A glutamate on one strand of the target, flanked at the site by leucine, valine and threonine, offered a polar partner amid largely nonpolar side chains. The target was the Cupin 2 conserved barrel domain protein from Kineococcus, and the binder a nanobody, numbered sequentially along its chain. All structures and binding effects described here were predicted by computer, and none was measured.

Target sequence: MGTGRARPAQEFAEPAGPWVPAPAPARGVWNRVLGGEGDDAALLQRYEPGGTSGTEVLRHEHWEEVYVLSGALTDLTSGVVATAGTYAFRPPGMPHGPYRSEGGWEALVTTCPAAATTRPAAAD

Starting nanobody: QVQLQESGGGLVQPGGSLRLSCAASGTILSHDSNGWYRQAPGKERELVASISPYVVPKYAESVEGRFTISRDNVKNTLYLQMNSLKPEDTAMYYCRDKYSKSWGQGTQVTVSS

The predicted pose of the binder on its target:
Amino acid sequence: MGTGRARPAQEFAEPAGPWVPAPAPARGVWNRVLGGEGDDAALLQRYEPGGTSGTEVLRHEHWEEVYVLSGALTDLTSGVVATAGTYAFRPPGMPHGPYRSEGGWEALVTTCPAAATTRPAAAD
Amino acid sequence: QVQLQESGGGLVQPGGSLRLSCAASGTILSHDSNGWYRQAPGKERELVASISPYVVPKYAESVEGRFTISRDNVKNTLYLQMNSLKPEDTAMYYCRDKYSKSWGQGTQVTVSS
């Protein structure tokens, strides 16, 4: 079931939006929105050579998919290296990272909001 | 323990501006999405604006073009710049940190002549 029904249709085109730097504590990390808004979005993420997300483990309450387009990104907790053609699927709340890329890295990131929380989970 | 402290509300004339702040401690706002919500008396709490960890904003249709959400990760503070205020913007405004599932206690915005 798609939750992004309001998002305008988009045919094949080169990305047009700006690369926006990720703010501190990230360094050398950039995001470029392809479409959507808030937690319902698709974006390109790029690490420059030597780029880092910082020193803390990351967590967020959205669904996330990552498909690696180029380069290598090291998960500093697990030691896993994500290279081109590899894929991650992250449920809400999943701890991951922090990350560093020695040589640079780029991926497609898609996010989807967690289910609506207007009712307590125990009520169902 | 997590604390979210809103400030910057007040009484303002229609067409005026306010800037709300939400200072956070015990959580790091950049770990997840954050947002501003509002609730007028007798109405449900509604999303006004949110910002994702990837700095992707979302706005309620009623405020788009007038309000701007931002986050200063060094100060661990979320902002809402509110321009061209209207009487229908009158409400208690709340900050939410999605990761910690925490709410602030609110700051009142009243738009009246």

That glutamate, the target's Glu64, hydrogen-bonded to the binder's Tyr54 in CDR2. The starting design served as the first running best, and every change below refers to the binder.

## Variant 1: positions 32 and 56

In CDR1, p.Asp32Glu lengthened a residue that touched the target's His60 and hydrogen-bonded to its Glu61 backbone. In CDR2, p.Val56Ser replaced a contact with the target's Val33, Glu37 and Gly38. Computed binding went down. No reliable pose emerged; lost nonpolar contact at 56 was a plausible cause, though either change could have been responsible.

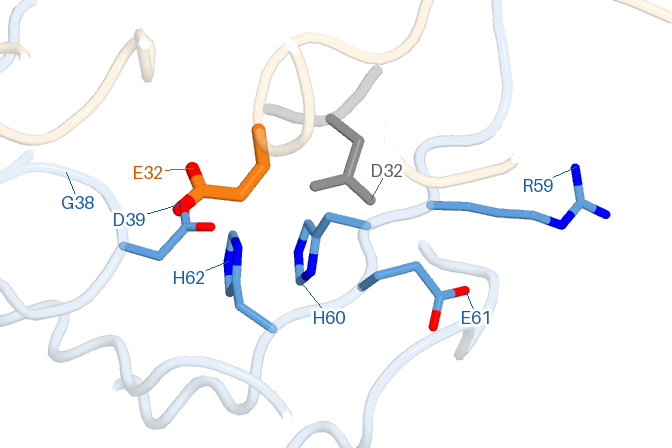
The p.Asp32Glu change overlaid on the earlier pose near target His60 and Glu61, with the old side chain gray, the new orange and the target blue. The close-ups each come from a single predicted structure, whose polar contacts are dashed; the text follows the consensus of the predictions, so the two can differ.

## Variant 2: positions 53 and 56

The CDR2 changes p.Pro53Tyr and p.Val56Ile enlarged residues lying against the target's His60 and His62, and its Val33, Glu37 and Gly38, respectively. Predicted binding was greatly improved, giving a new running best. Tyr53 rested on His60, while Ile56 kept valine's partners. The binder's Lys98 gained a hydrogen bond to the target's Glu61 backbone, and its Asn73 left the target's Pro23. The larger side chains may have filled the interface better, but their contributions were not separated.

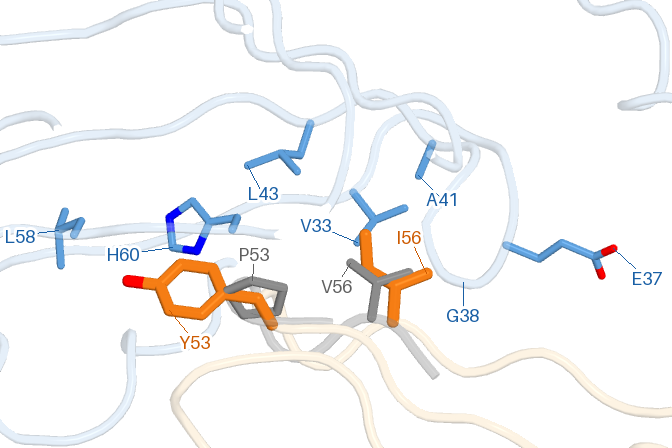
The p.Pro53Tyr and p.Val56Ile changes with target Val33, Glu37, Gly38 and His60.

## Variant 3: positions 52 and 54

Here p.Ser52Leu enlarged a CDR2 residue touching the target's Gly38. Alongside it, p.Tyr54Gly removed the ring contacting the target's Asn31, Leu43, Glu64, Val109 and Thr111. The variant was expected to be a much weaker binder and had no dependable pose. An emptied pocket, crowding at 52, or both could explain this.

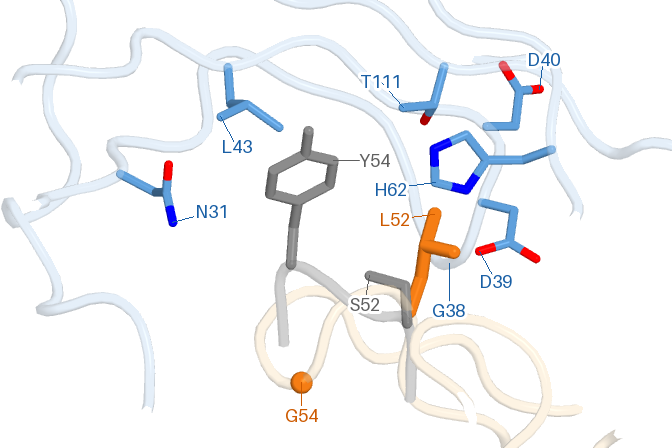
The p.Ser52Leu and p.Tyr54Gly changes overlaid on the earlier pose near target Asn31, Gly38 and Leu43.

## Variant 4: positions 53 and 56

With p.Tyr53Asn and p.Ile56Met, the ring on the target's His60 became an amide, and the branched residue on its Val33, Glu37 and Gly38 became a flexible chain. Computed binding fell sharply. No placement was trustworthy, perhaps because one or both shapes fitted less snugly.

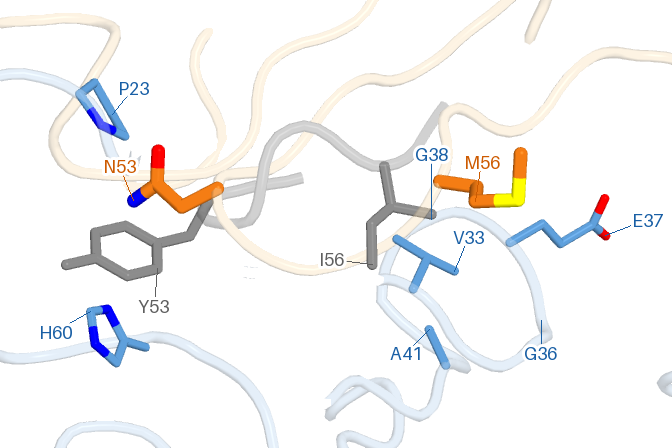
The p.Tyr53Asn and p.Ile56Met changes overlaid on the earlier pose near target Val33 and His60.

## Variant 5: positions 52 and 58

This variant paired p.Ser52Asn, beside the target's Gly38, with p.Lys58Leu, at a CDR2 residue touching its Glu37. It was inferior by the score. Asn52 hydrogen-bonded to the target's Gly38 backbone and Asp39, while Leu58 touched its Thr3 and Glu37. Extra bulk at 52 or lost positive charge near an acidic loop may have outweighed these new contacts.

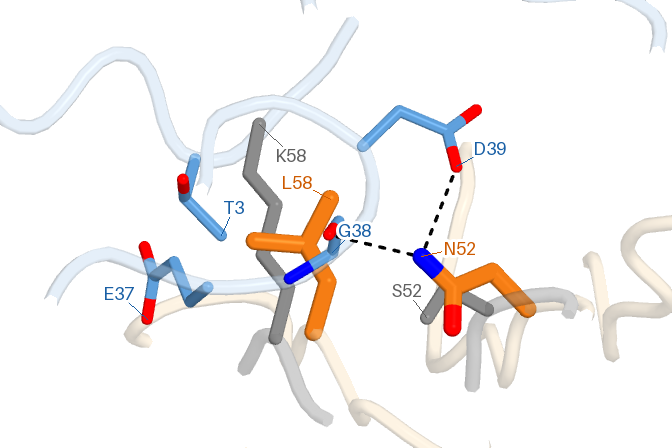
The p.Ser52Asn and p.Lys58Leu changes with target Thr3, Glu37, Gly38 and Asp39.

## Variant 6: positions 53 and 55

In CDR2, p.Tyr53Pro removed the ring from the target's His60, and p.Val55Gly removed a side chain touching its Pro23. Predicted binding was reduced. Pro53 met the target's His62, Gly55 made no lasting contact, and Tyr54 lost its packing against the target's Glu64. New contacts from the binder's Asn73 and Tyr99 apparently did not compensate.

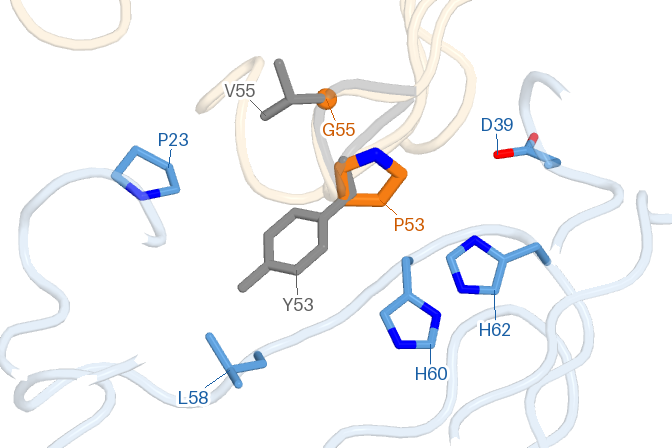
The p.Tyr53Pro and p.Val55Gly changes with target Pro23, His60 and His62.

## Variant 7: position 52

On its own, p.Ser52Gln put a long amide where serine touched the target's Gly38. The change was expected to reduce affinity severely. The pose became uncertain, suggesting too little room against this target loop.

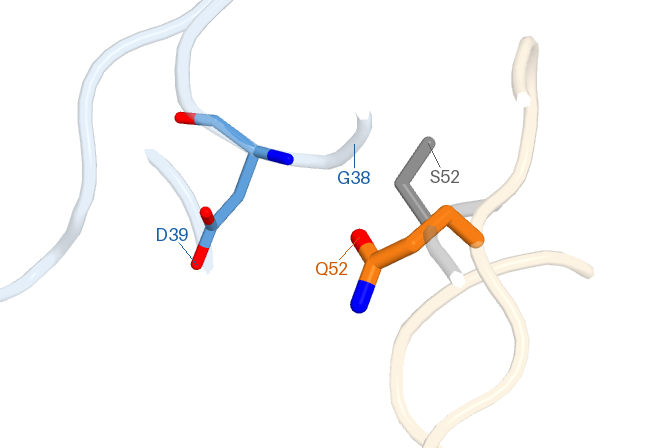
The p.Ser52Gln change beside target Gly38 and Asp39.

## Variant 8: position 52

Next, p.Ser52Gly removed the same side chain from beside the target's Gly38. Computed binding went up, and this became the running best. Gly52 only grazed the target's Gly38 and Asp39, but Tyr53 gained a backbone hydrogen bond to Asp39 and contact with the target's His62. Glycine probably let CDR2 settle closer. That apparently outweighed Lys98 losing its hydrogen bond and the binder's Asp32 approaching the like-charged Asp39.

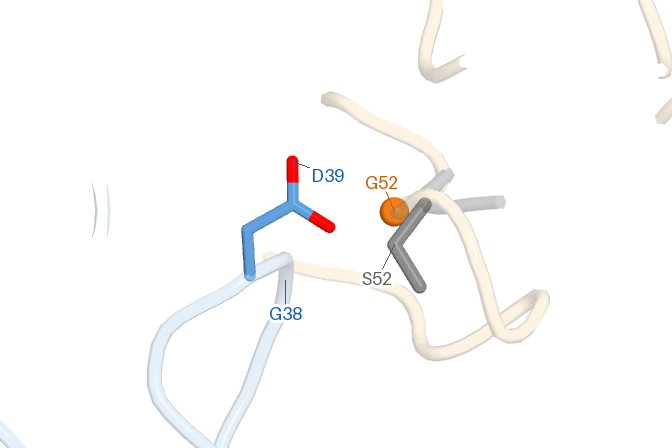
The p.Ser52Gly change beside target Gly38 and Asp39.

## Variant 9: positions 58 and 99

The change p.Lys58Arg kept a positive charge by the target's Glu37. In CDR3, p.Tyr99Glu replaced a residue that lay against the target's Arg59 and made a backbone hydrogen bond to it. By the score, the pair was inferior. Arg58 formed a salt bridge with Glu37, but Glu99 gave up Arg59 and sat against the target's Glu61, where repulsion may have outweighed the gain.

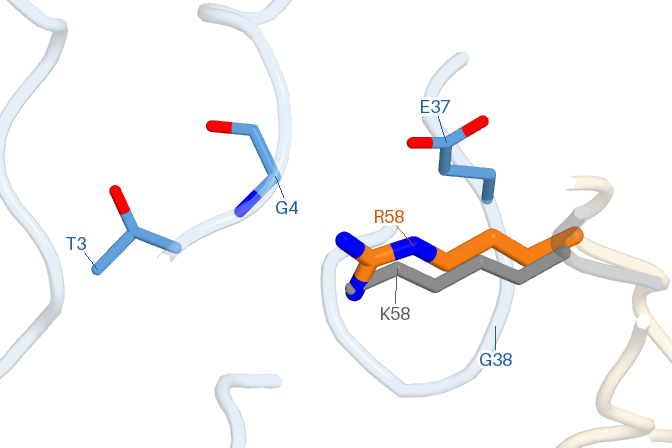
The p.Lys58Arg change with target Glu37 and Gly38.

## Variant 10: positions 52 and 56

Here p.Gly52Met added bulk where glycine skimmed the target's Gly38 and Asp39. It came with p.Ile56Thr, at the residue touching the target's Val33, Glu37 and Gly38 and sharing a backbone hydrogen bond with Gly38. Predicted binding was greatly reduced, with no credible pose. Crowding at 52 and a smaller, more polar residue at 56 were both plausible causes.

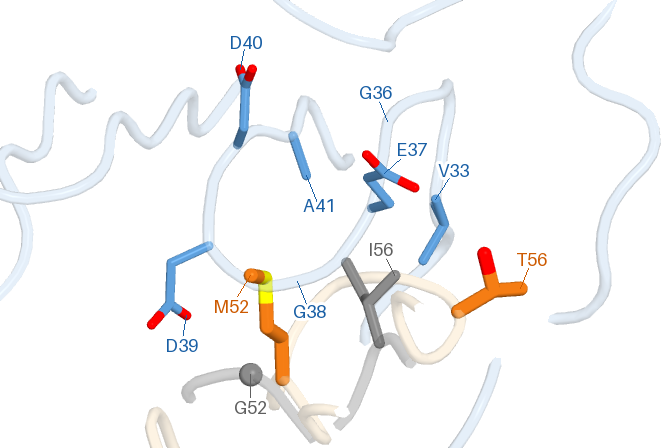
The p.Gly52Met and p.Ile56Thr changes overlaid on the earlier pose near target Val33, Gly38 and Asp39.

## Variant 11: positions 52 and 56

With p.Gly52Lys, a positive charge replaced the glycine near the target's Asp39, while p.Ile56Thr again altered the contact with its Val33, Glu37 and Gly38. A far weaker binder was expected. The pose was unresolved, so any attraction to Asp39 seemingly failed to offset lysine's bulk or the loss of isoleucine.

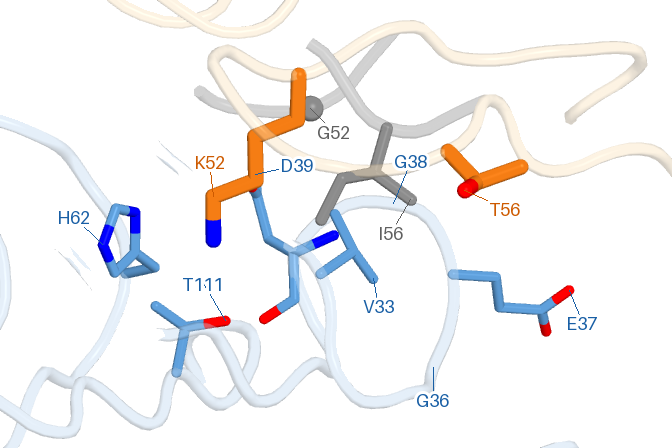
The p.Gly52Lys and p.Ile56Thr changes overlaid on the earlier pose near target Val33, Gly38 and Asp39.

## Variant 12: position 56

Alone, p.Ile56Asn swapped the hydrocarbon against the target's Val33, Glu37 and Gly38 for an amide of similar size. Computed binding went down steeply. No convincing pose remained, suggesting that this patch needed nonpolar character, isoleucine's shape, or both.

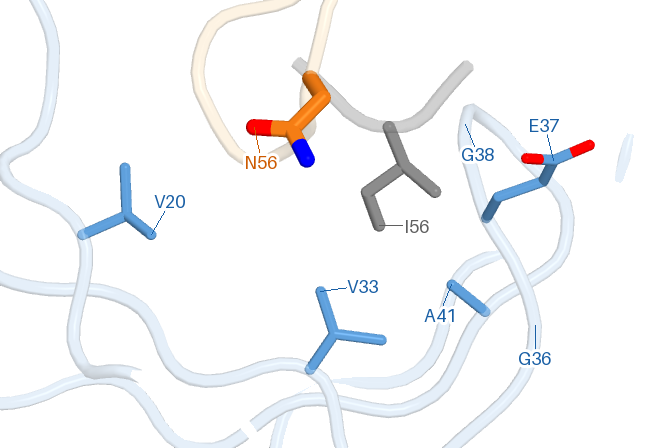
The p.Ile56Asn change with target Val33, Glu37 and Gly38.

## Variant 13: positions 31 and 98

In CDR1, p.His31Lys replaced a residue that only brushed the target's Glu56 and Arg59. In CDR3, p.Lys98Gly removed a salt bridge to its Asp39 and contact with its Glu61. Together they were expected to enhance affinity and were carried into the running best. Lys31 formed a salt bridge with Glu56, and Gly98 scarcely met Glu61. The binder's Arg96 now paired with Glu61, and its Trp103 reached the target's Pro120. Better-placed charges may have helped, though neither change could be credited alone.

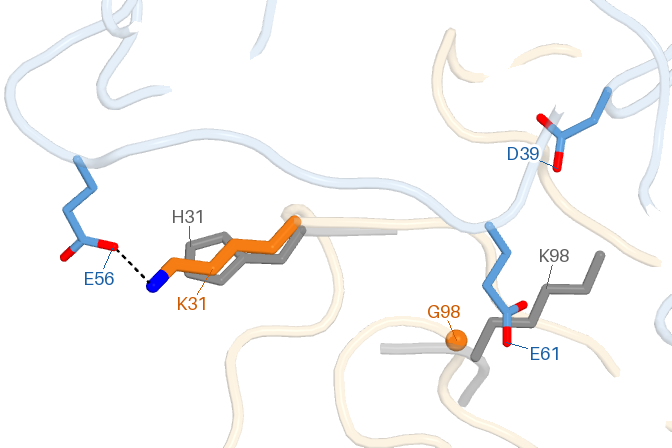
The p.His31Lys and p.Lys98Gly changes with target Asp39, Glu56 and Glu61.

## Variant 14: positions 53 and 55

The pair p.Tyr53Pro and p.Val55Gly returned in a new background. Tyr53 now touched the target's His60 and His62 and made a backbone hydrogen bond to its Asp39, while Val55 hardly reached its Pro23. The variant was far inferior by the score. It had no reliable pose, possibly because the loop had come to depend more on Tyr53.

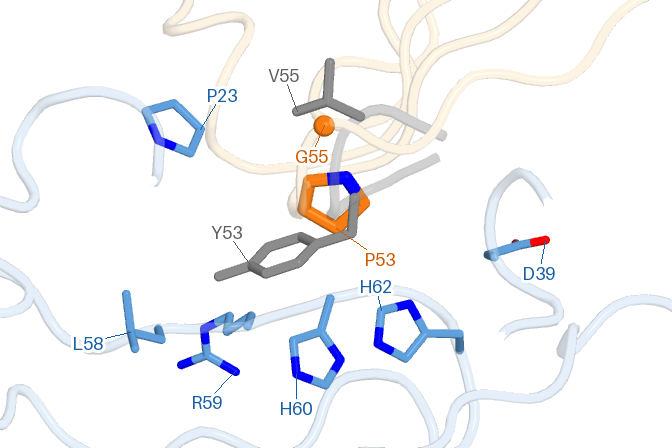
The p.Tyr53Pro and p.Val55Gly changes with target Pro23, Asp39, His60 and His62.

## Variant 15: position 54

The single change p.Tyr54Glu replaced the ring that bonded to the target's Glu64 and lay among its Asn31, Leu43, Val109 and Thr111. Predicted binding was drastically reduced, and no pose was dependable. A carboxylate probably suited neither the nonpolar lining nor the neighboring acid.

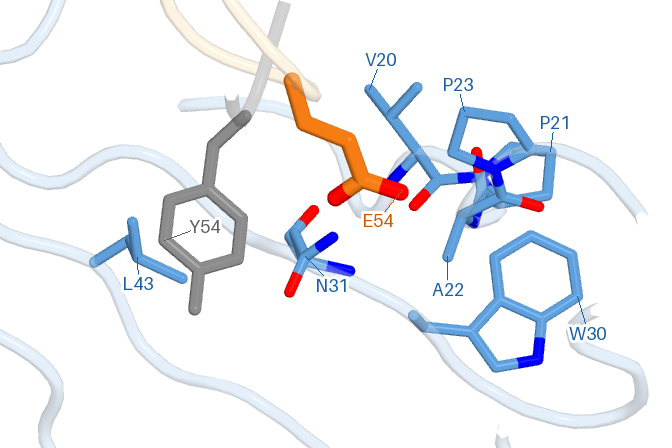
The p.Tyr54Glu change overlaid on the earlier pose near target Asn31 and Leu43.

## Variant 16: position 53

This time p.Tyr53Pro came alone, replacing the residue that contacted the target's Asp39, His60 and His62. Computed binding dropped sharply, leaving the pose uncertain. Proline lacks both the aromatic ring and a backbone NH, and either could have mattered. Although the starting design had accommodated proline, this change alone sufficed for a large loss in the later background.

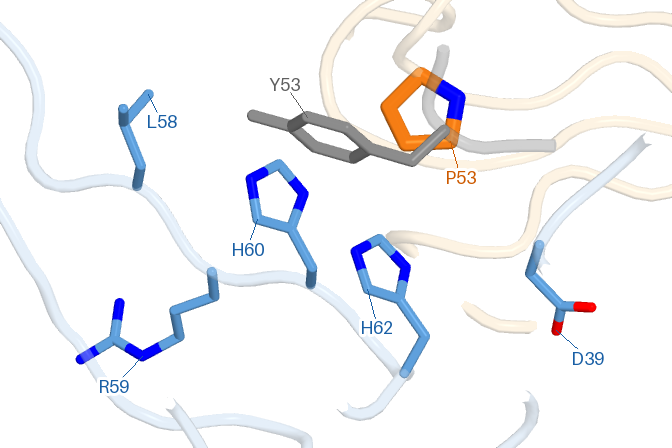
The p.Tyr53Pro change with target Asp39, His60 and His62.

## What the predictions favored

The best design overall was variant 13, carrying p.His31Lys, p.Ser52Gly, p.Pro53Tyr, p.Val56Ile and p.Lys98Gly. It had a confidently modelled interface and was expected to be a much stronger binder than the starting design.

Final nanobody: QVQLQESGGGLVQPGGSLRLSCAASGTILSKDSNGWYRQAPGKERELVASIGYYVIPKYAESVEGRFTISRDNVKNTLYLQMNSLKPEDTAMYYCRDGYSKSWGQGTQVTVSS

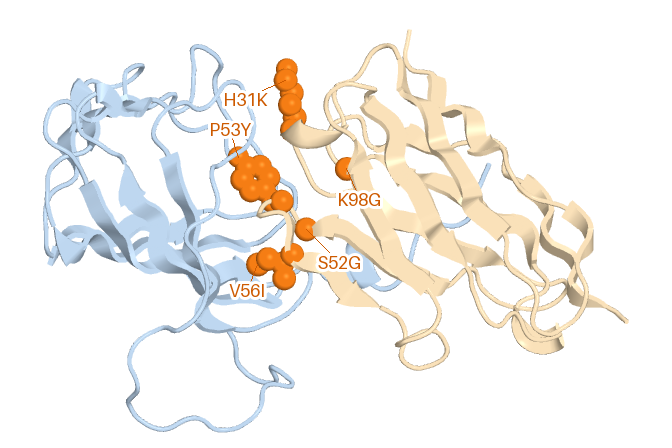
The final complex, with the target pale blue, the binder pale orange and side chains differing from the start as orange spheres.

CDR2 carried the core of the interface. The predictions favored Tyr54 in the target's Glu64 pocket, Tyr53 against its histidines, branched nonpolar Ile56 on its Val33, and Gly52 beside its Gly38 and Asp39. The backbones of Ile56 and Pro57 also bonded to that Gly38.

Around this core, the favored design set Lys31, Lys58 and Arg96 against the target's Glu56, Glu37 and Glu61, respectively, and Tyr99 against its Arg59. Framework residues Tyr37, Glu44, Arg45 and Trp103 met the target's Thr117, Arg119 and Pro120, but were never varied.

The predictions argued against bulk at 52, proline at 53, losing the ring at 54 and polar residues at 56. More tentatively, they disfavored an acid at 99 beside the target's Glu61.